The site on this YCII-related domain-containing protein poses a mixed chemical problem. A short helical stretch exposes leucine, alanine and proline beside a glutamate and two arginines, so a binder must cover nonpolar surface while accommodating the charges around it.

Target sequence: MTVDWGLLTGRQGDKGKHQLPNTKHPTPKDKYQMPKYVLLGSYCEDVLEKRAPYRQAHLDGLAKQKESGVLITIGPTKDVTKVFGIYEADDEATVRQLIENDPYWQNGIWTEYSIQEWIQAI

Starting binder, a 92-residue minibinder: SEARRRLLEELRRMARELIEELKGMSGEERQKRFMKVVAKMMKKVLKSGVSAEIYFRLEAILDKYAGPKNEEKFDEDVESGKVEELFKEALQ

Predicted structure:
């Protein structure tokens, strides 16, 4: 009786998903490698004057994140309309929490953002 | 360079005009006006492409006085001429 195999093709009720064994071969799971995430966000209008009261606190927070290893790099585009950053964290929720606790998010300096898991090729 | 010289002349003009304007102001509006004009100066430097150093010098002045915790120090430094001195130093 192979009911679970029929369910792999489009039906739920899956013992097949639960029955996939871990491999014995060394894999990323056996030598866990923390995922990386790309932040892309937008700055508000008149950013240079609006961010100024929050800039020191923002930079202090980034420095702590970089020292802890969760922040690899971050910075604005030259015209200061977009922010780009790379994070290394256990999950996306951790990165979202860092961004949403940032003074720039809390005070409307960053107006939008997205996060995507990122694969570093070089 | 000629582009750098023209940029500095324009920035010095903006700074002199700002200093005169601030003398006629008080309170949080004075500090807000200062931040707005310094940010405009920084934006001009970015568009010019000729001197990252001037941008960072202006940003240091902005950072020194930005935010409500610095309002009293800002007012003191405007009245004493310290703000004007900082602009002269930054725009050399």
């Amino acid at each position: 009786m192979t009911v679970d195999w029929g369910l792999l093709t489009g039906r739920q009720g899956d013992k097949g998903k639960h029955q996939l064994p871990n491999t014995k071969h060394p894999t990323p799971k056996d030598k866990y490698q923390m995922p990386k995430y790309v932040l892309l966000g937008s700055y508000c209008e008149d950013v240079l004057e609006k961010r100024a009261p929050y800039r020191q606190a923002h930079l202090d927070g980034l420095a702590k994140q970089k020292e802890s290893g969760v922040l690899i790099t971050i910075g604005p585009t030259k015209d200061v309309t977009k922010v780009f950053g790379i994070y290394e964290a256990d999950d996306e929720a951790t990165v979202r929490q860092l961004i949403e606790n940032d003074p720039y998010w809390q005070n409307g300096i960053w107006t939008e953002y997205s996060i995507q898991e990122w694969i570093q090729a070089i | 360079s000629e582009a750098r010289r023209r940029l500095l002349e324009e920035l010095r003009r903006m700074a002199r005009e700002l200093i005169e304007e601030l003398k006629g102001m008080s309170g949080e509006e004075r500090q807000k006006r200062f931040m707005k004009v310094v940010a405009k100066m920084m934006k001009k430097v970015l568009k010019s492409g000729v001197s990252a150093e001037i941008y960072f010098r202006l940003e240091a002045i902005l950072d020194k006085y930005a935010g409500p915790k610095n309002e009293e120090k800002f007012d003191e430094d405007v009245e004493s001429g310290k703000v004007e001195e900082l602009f002269k130093e930054a725009l050399q």

All structures and binding effects described here are computed, and none is measured in a laboratory. Each mutant is made from, and compared with, the best design so far, called the template.

## Mutant 1

Problem: What happens when binder lysine 36, in helix 2, is changed to serine?

Solution: The mutant ranks worse. Lys36 rests against target Glu49, and with serine no reliable binding arrangement is predicted. Serine probably lacks the reach and positive charge that suit a neighboring glutamate.

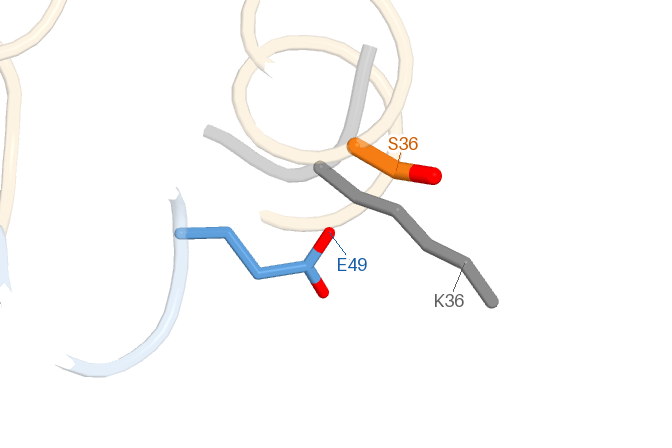
Lysine 36 to serine beside target Glu49, with the old side chain gray, the new one orange and the target blue. Dashes in these pictures mark polar contacts in a single prediction; the text goes by what most predictions agree on, which may be fewer bonds.

## Mutant 2

Problem: How does lysine 43 to asparagine, further along helix 2, fare?

Solution: Computed binding goes down. Lys43 only grazes target Asp46 and Leu48, yet the mutant's placement is uncertain. Losing an attraction to the aspartate may contribute.

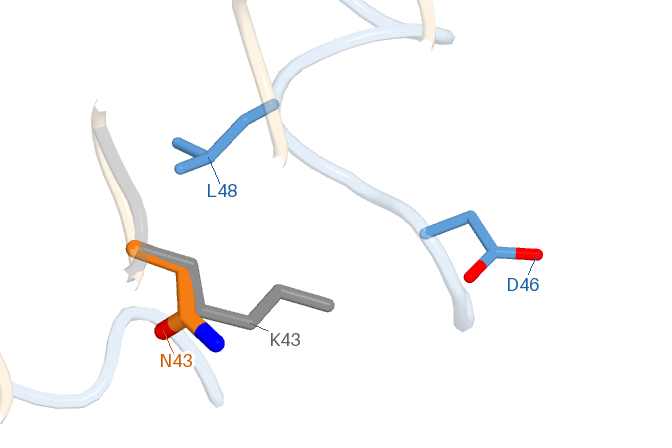
Lysine 43 to asparagine, overlaid on the template's pose near target Asp46 and Leu48.

## Mutant 3

Problem: What does lysine 43 to histidine do?

Solution: The predicted effect is negative, and the complex becomes poorly defined. Histidine is shorter and mostly neutral, so it may not reproduce lysine's light contact with target Asp46 and Leu48.

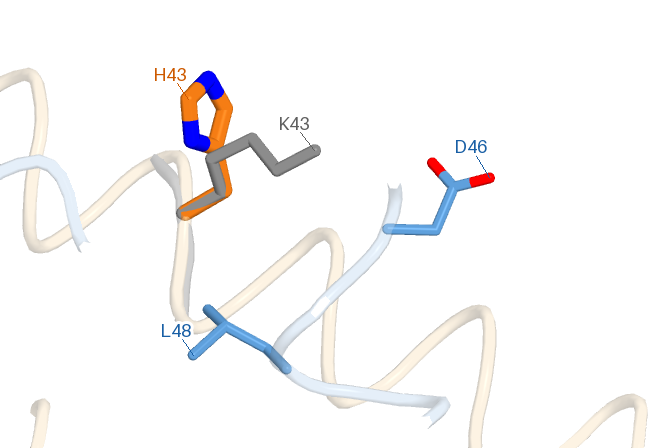
Lysine 43 to histidine, overlaid near target Asp46 and Leu48.

## Mutant 4

Problem: In binder helix 3, what follows from glutamate 59 to serine?

Solution: It is predicted to destabilize the complex. Glu59 forms salt bridges with target Arg51 and Arg55 and lies against the latter. The mutant docks unconvincingly, perhaps because serine is too short to reach either arginine.

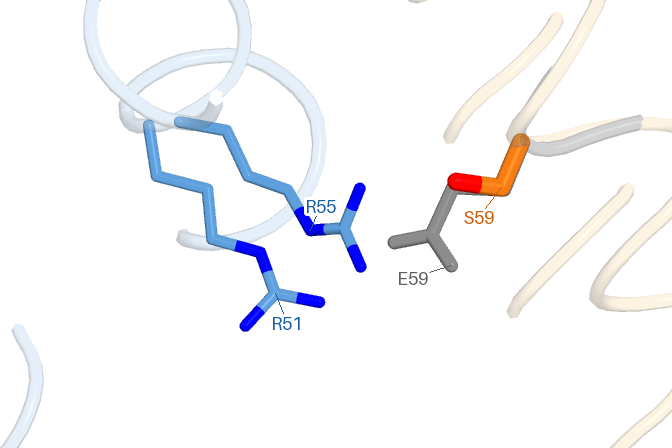
Glutamate 59 to serine, overlaid near target Arg51 and Arg55.

## Mutant 5

Problem: How does lysine 43 to glycine compare with the template?

Solution: It ranks worse, with no dependable bound structure. Glycine removes the side chain that brushes target Asp46 and Leu48, and may also loosen helix 2.

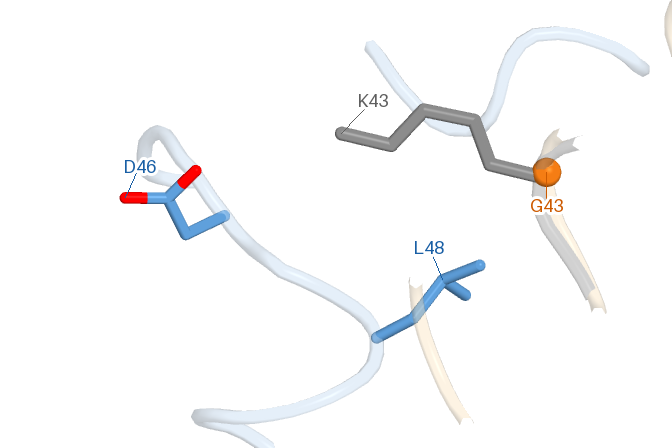
Lysine 43 to glycine, overlaid near target Asp46 and Leu48.

## Mutant 6

Problem: What is the effect of lysine 43 to arginine?

Solution: Computed binding goes down, and the binding mode is unresolved. Arginine keeps the positive charge, so charge alone cannot explain the preference for lysine. Its broad tip may fit poorly beside target Asp46 and Leu48.

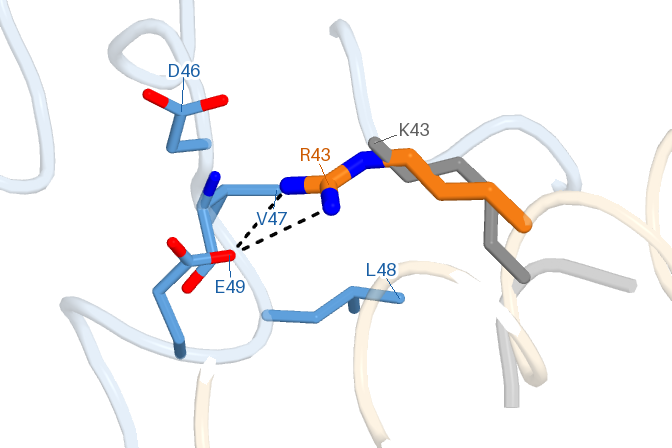
Lysine 43 to arginine, with target Asp46, Val47, Leu48 and Glu49.

## Mutant 7

Problem: What comes of leucine 46 to phenylalanine in binder helix 2?

Solution: The predicted effect is negative. Leu46 lightly touches target Leu48, Lys78 and Val80, whereas the mutant has no clear placement. A rigid ring may be awkward where the target's helix and loop meet.

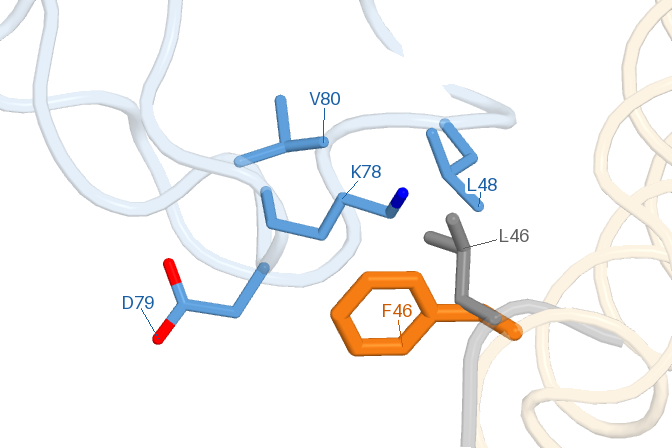
Leucine 46 to phenylalanine, with target Leu48, Lys78, Asp79 and Val80.

## Mutant 8

Problem: Where does lysine 43 to phenylalanine rank?

Solution: It ranks worse, so the starting design remains the template. No trustworthy structure shows the ring replacing lysine beside target Asp46 and Leu48. Lysine's combination of flexibility and charge may matter, though its faint contacts do not fully explain this sensitivity.

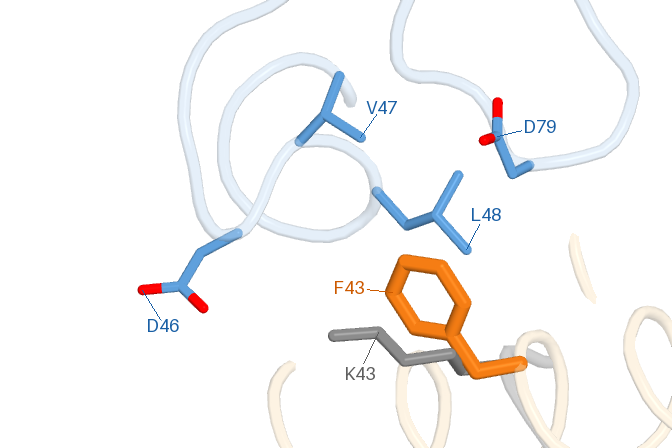
Lysine 43 to phenylalanine, with target Asp46, Val47, Leu48 and Asp79.

## Mutant 9

Problem: What does glycine 67 to alanine do in the loop after binder helix 3?

Solution: Computed binding goes up sharply, and this mutant becomes the template. Both residues merely skim target Pro53, so contacts do not explain the gain. Alanine restricts backbone motion and may steady the loop in a shape suited to the target.

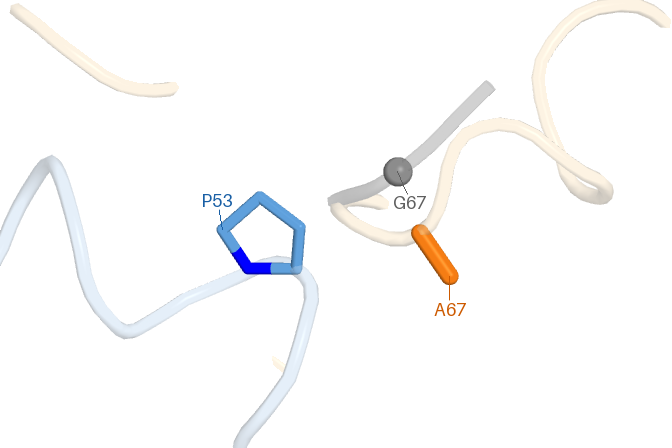
Glycine 67 to alanine beside target Pro53.

## Mutant 10

Problem: How does aspartate 63 to proline, in helix 3, affect the new template?

Solution: It is predicted to destabilize the complex greatly. Asp63 makes a salt bridge with target Arg55, and the mutant cannot be placed reliably. Proline removes the charge and, lacking a backbone amide hydrogen, probably disturbs the helix.

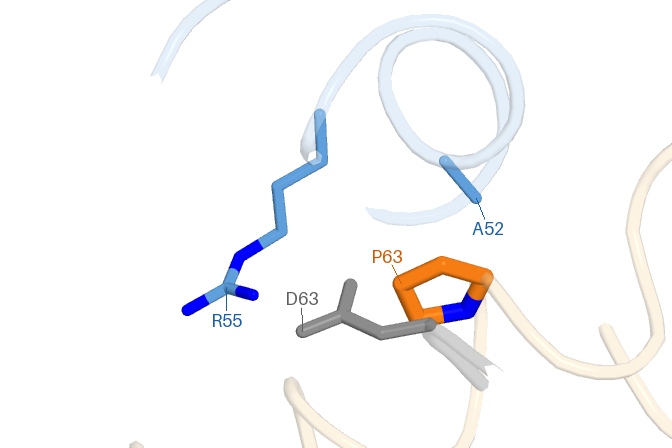
Aspartate 63 to proline, with target Ala52 and Arg55.

## Mutant 11

Problem: What about alanine 66 to methionine, at the end of helix 3?

Solution: This mutant ranks far worse. Ala66 sits against target Ala52, and methionine leaves the docking uncertain. Two alanines let the helices approach closely, and a long side chain likely crowds them apart.

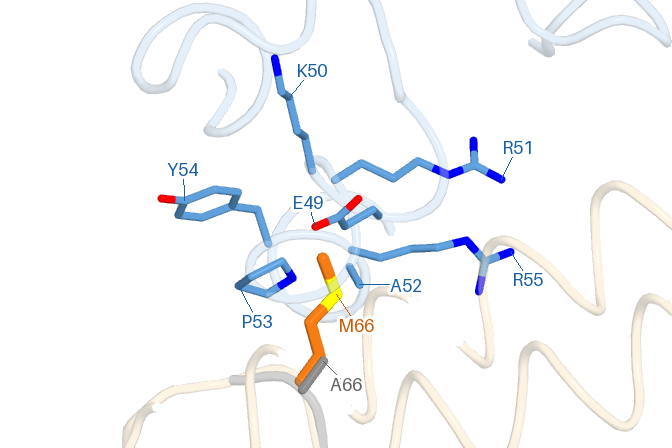
Alanine 66 to methionine, overlaid near target residues Glu49 through Arg55.

## Mutant 12

Problem: What results from methionine 35 to phenylalanine in helix 2?

Solution: The predicted effect is strongly negative. Met35 leans on target Pro53, while phenylalanine yields no well-defined complex. Both side chains are nonpolar, which suggests that the ring's bulk or shape is the difficulty.

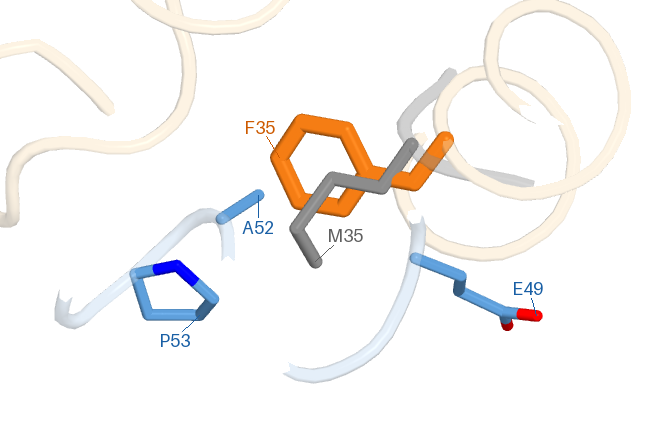
Methionine 35 to phenylalanine, with target Glu49, Ala52 and Pro53.

## Mutant 13

Problem: How does glutamate 59 to glutamine fare in helix 3?

Solution: It ranks better and joins Ala67 in the template. The salt bridges to target Arg51 and Arg55 give way to a hydrogen bond with Arg51, while packing against Arg55 persists. Together with the serine mutant, this suggests that reach and hydrogen bonding matter more here than negative charge.

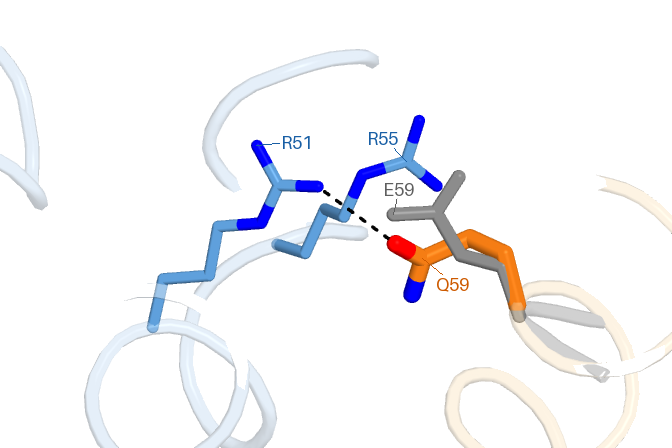
Glutamate 59 to glutamine, with target Arg51 and Arg55.

## Mutant 14

Problem: What happens with alanine 39 to glutamate in helix 2?

Solution: Computed binding goes down steeply. Ala39 nestles against target Leu48 and Glu49, and the mutant finds no convincing fit. Glutamate probably overfills the space, and may also repel Glu49.

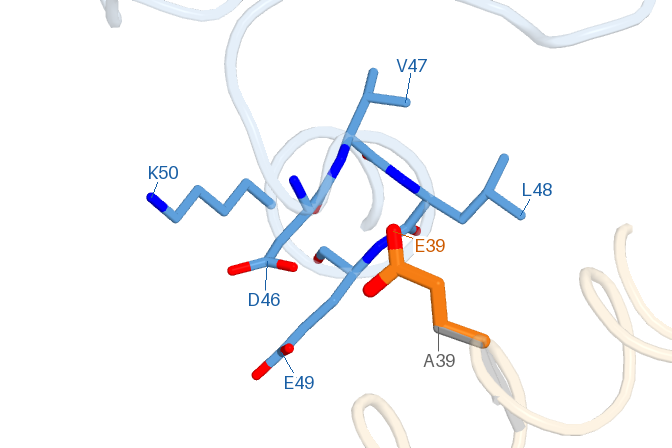
Alanine 39 to glutamate, overlaid near target residues Asp46 through Lys50.

## Mutant 15

Problem: And alanine 39 to threonine?

Solution: It ranks far worse, with no credible arrangement to replace alanine's packing against target Leu48 and Glu49. Threonine is neutral, so size is the likelier problem shared with glutamate. Its branching may also strain the helix.

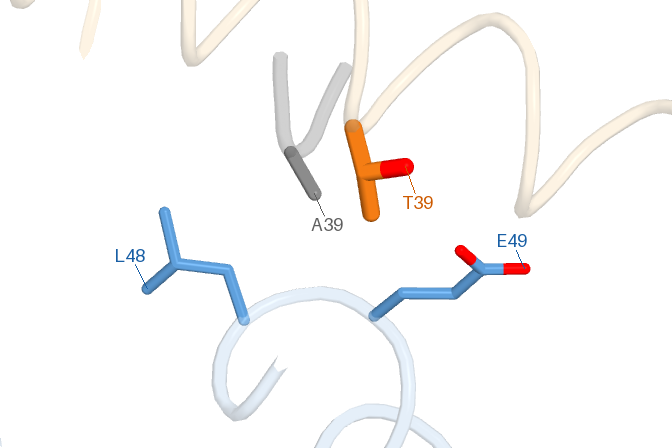
Alanine 39 to threonine, with target Leu48 and Glu49.

## Mutant 16

Problem: In the binder's loop, what does alanine 67 to aspartate do?

Solution: The predicted effect is large and negative. Ala67 just reaches target Pro53, and aspartate leaves the binder's position in doubt. A charge may be unwelcome beside that nonpolar ring, or may alter the loop's shape.

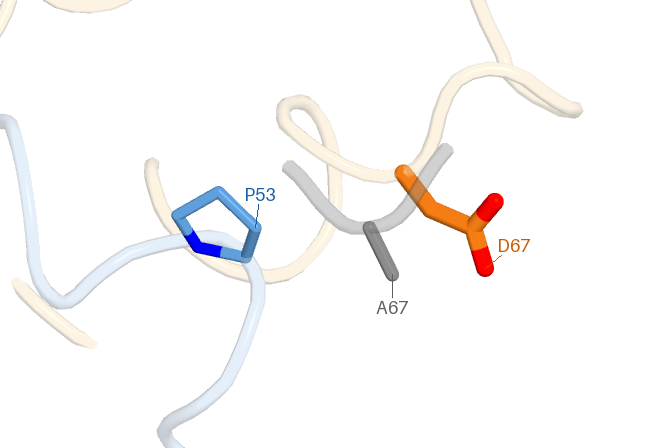
Alanine 67 to aspartate, overlaid near target Pro53.

## Mutant 17

Problem: How does aspartate 63 to proline behave now that the template carries Gln59?

Solution: Again it ranks far worse, without a dependable bound structure. Losing the salt bridge to target Arg55 and distorting helix 3 both remain plausible causes, and proline cannot distinguish them.

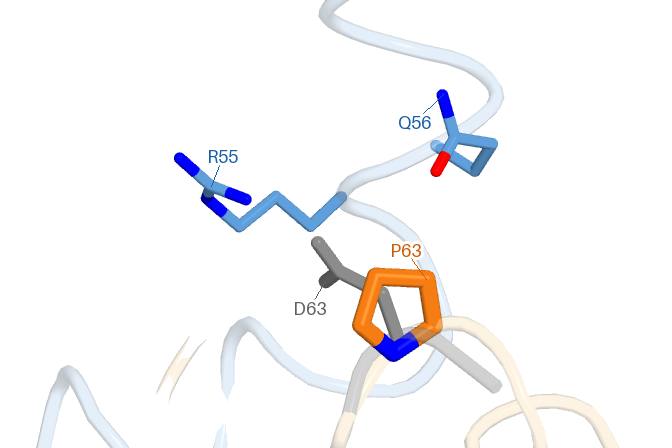
Aspartate 63 to proline, overlaid near target Arg55 and Gln56.

## Mutant 18

Problem: What follows from methionine 35 to isoleucine in helix 2?

Solution: The mutation is predicted to stabilize the complex and is kept. In this template Met35 contacts target Ala52 and Pro53. Ile35 instead meets Glu49 and Ala52, while binder Pro68 comes to rest on target Pro53. The compact side chain may allow a closer fit than methionine or phenylalanine does.

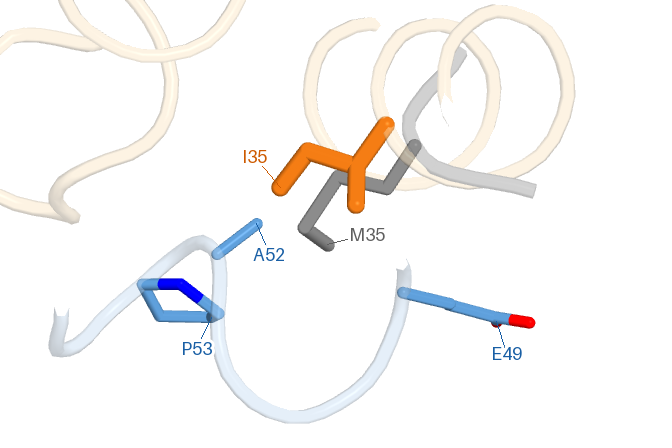
Methionine 35 to isoleucine, with target Glu49, Ala52 and Pro53.

## What this target wants

The best design combines glycine 67 to alanine, glutamate 59 to glutamine and methionine 35 to isoleucine, and ranks far better than the start.

Its sequence: SEARRRLLEELRRMARELIEELKGMSGEERQKRFIKVVAKMMKKVLKSGVSAEIYFRLQAILDKYAAPKNEEKFDEDVESGKVEELFKEALQ

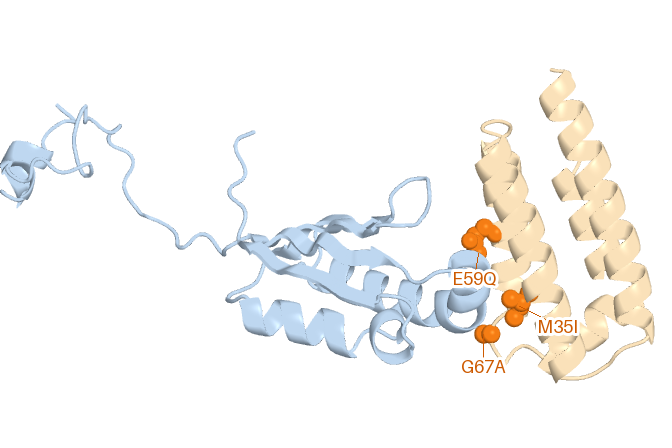
The whole final complex, with the target pale blue, the binder pale orange and side chains that differ from the start as orange spheres.

The predictions favor a closely fitted nonpolar center. Binder Ala39, Met42 and Tyr55 cover target Leu48, binder Ile35, Leu62 and Ala66 surround target Ala52, and binder Pro68 meets target Pro53. Positions 39 and 66 do best with alanine among the residues tried, position 35 with a compact aliphatic side chain, and loop position 67 with alanine, possibly for its effect on the backbone.

Around that center, they favor polar partners. Binder Gln59 and Tyr55 hydrogen bond to target Arg51, binder Asp63 pairs with target Arg55, and binder Lys36 lies against target Glu49. Binder Lys43 outranks every replacement tried, despite its slight contact.

The binder changes to avoid, by these predictions, are added bulk at 39 or 66, phenylalanine at 35 or 46, a short serine at 36 or 59, aspartate at 67 and proline at 63.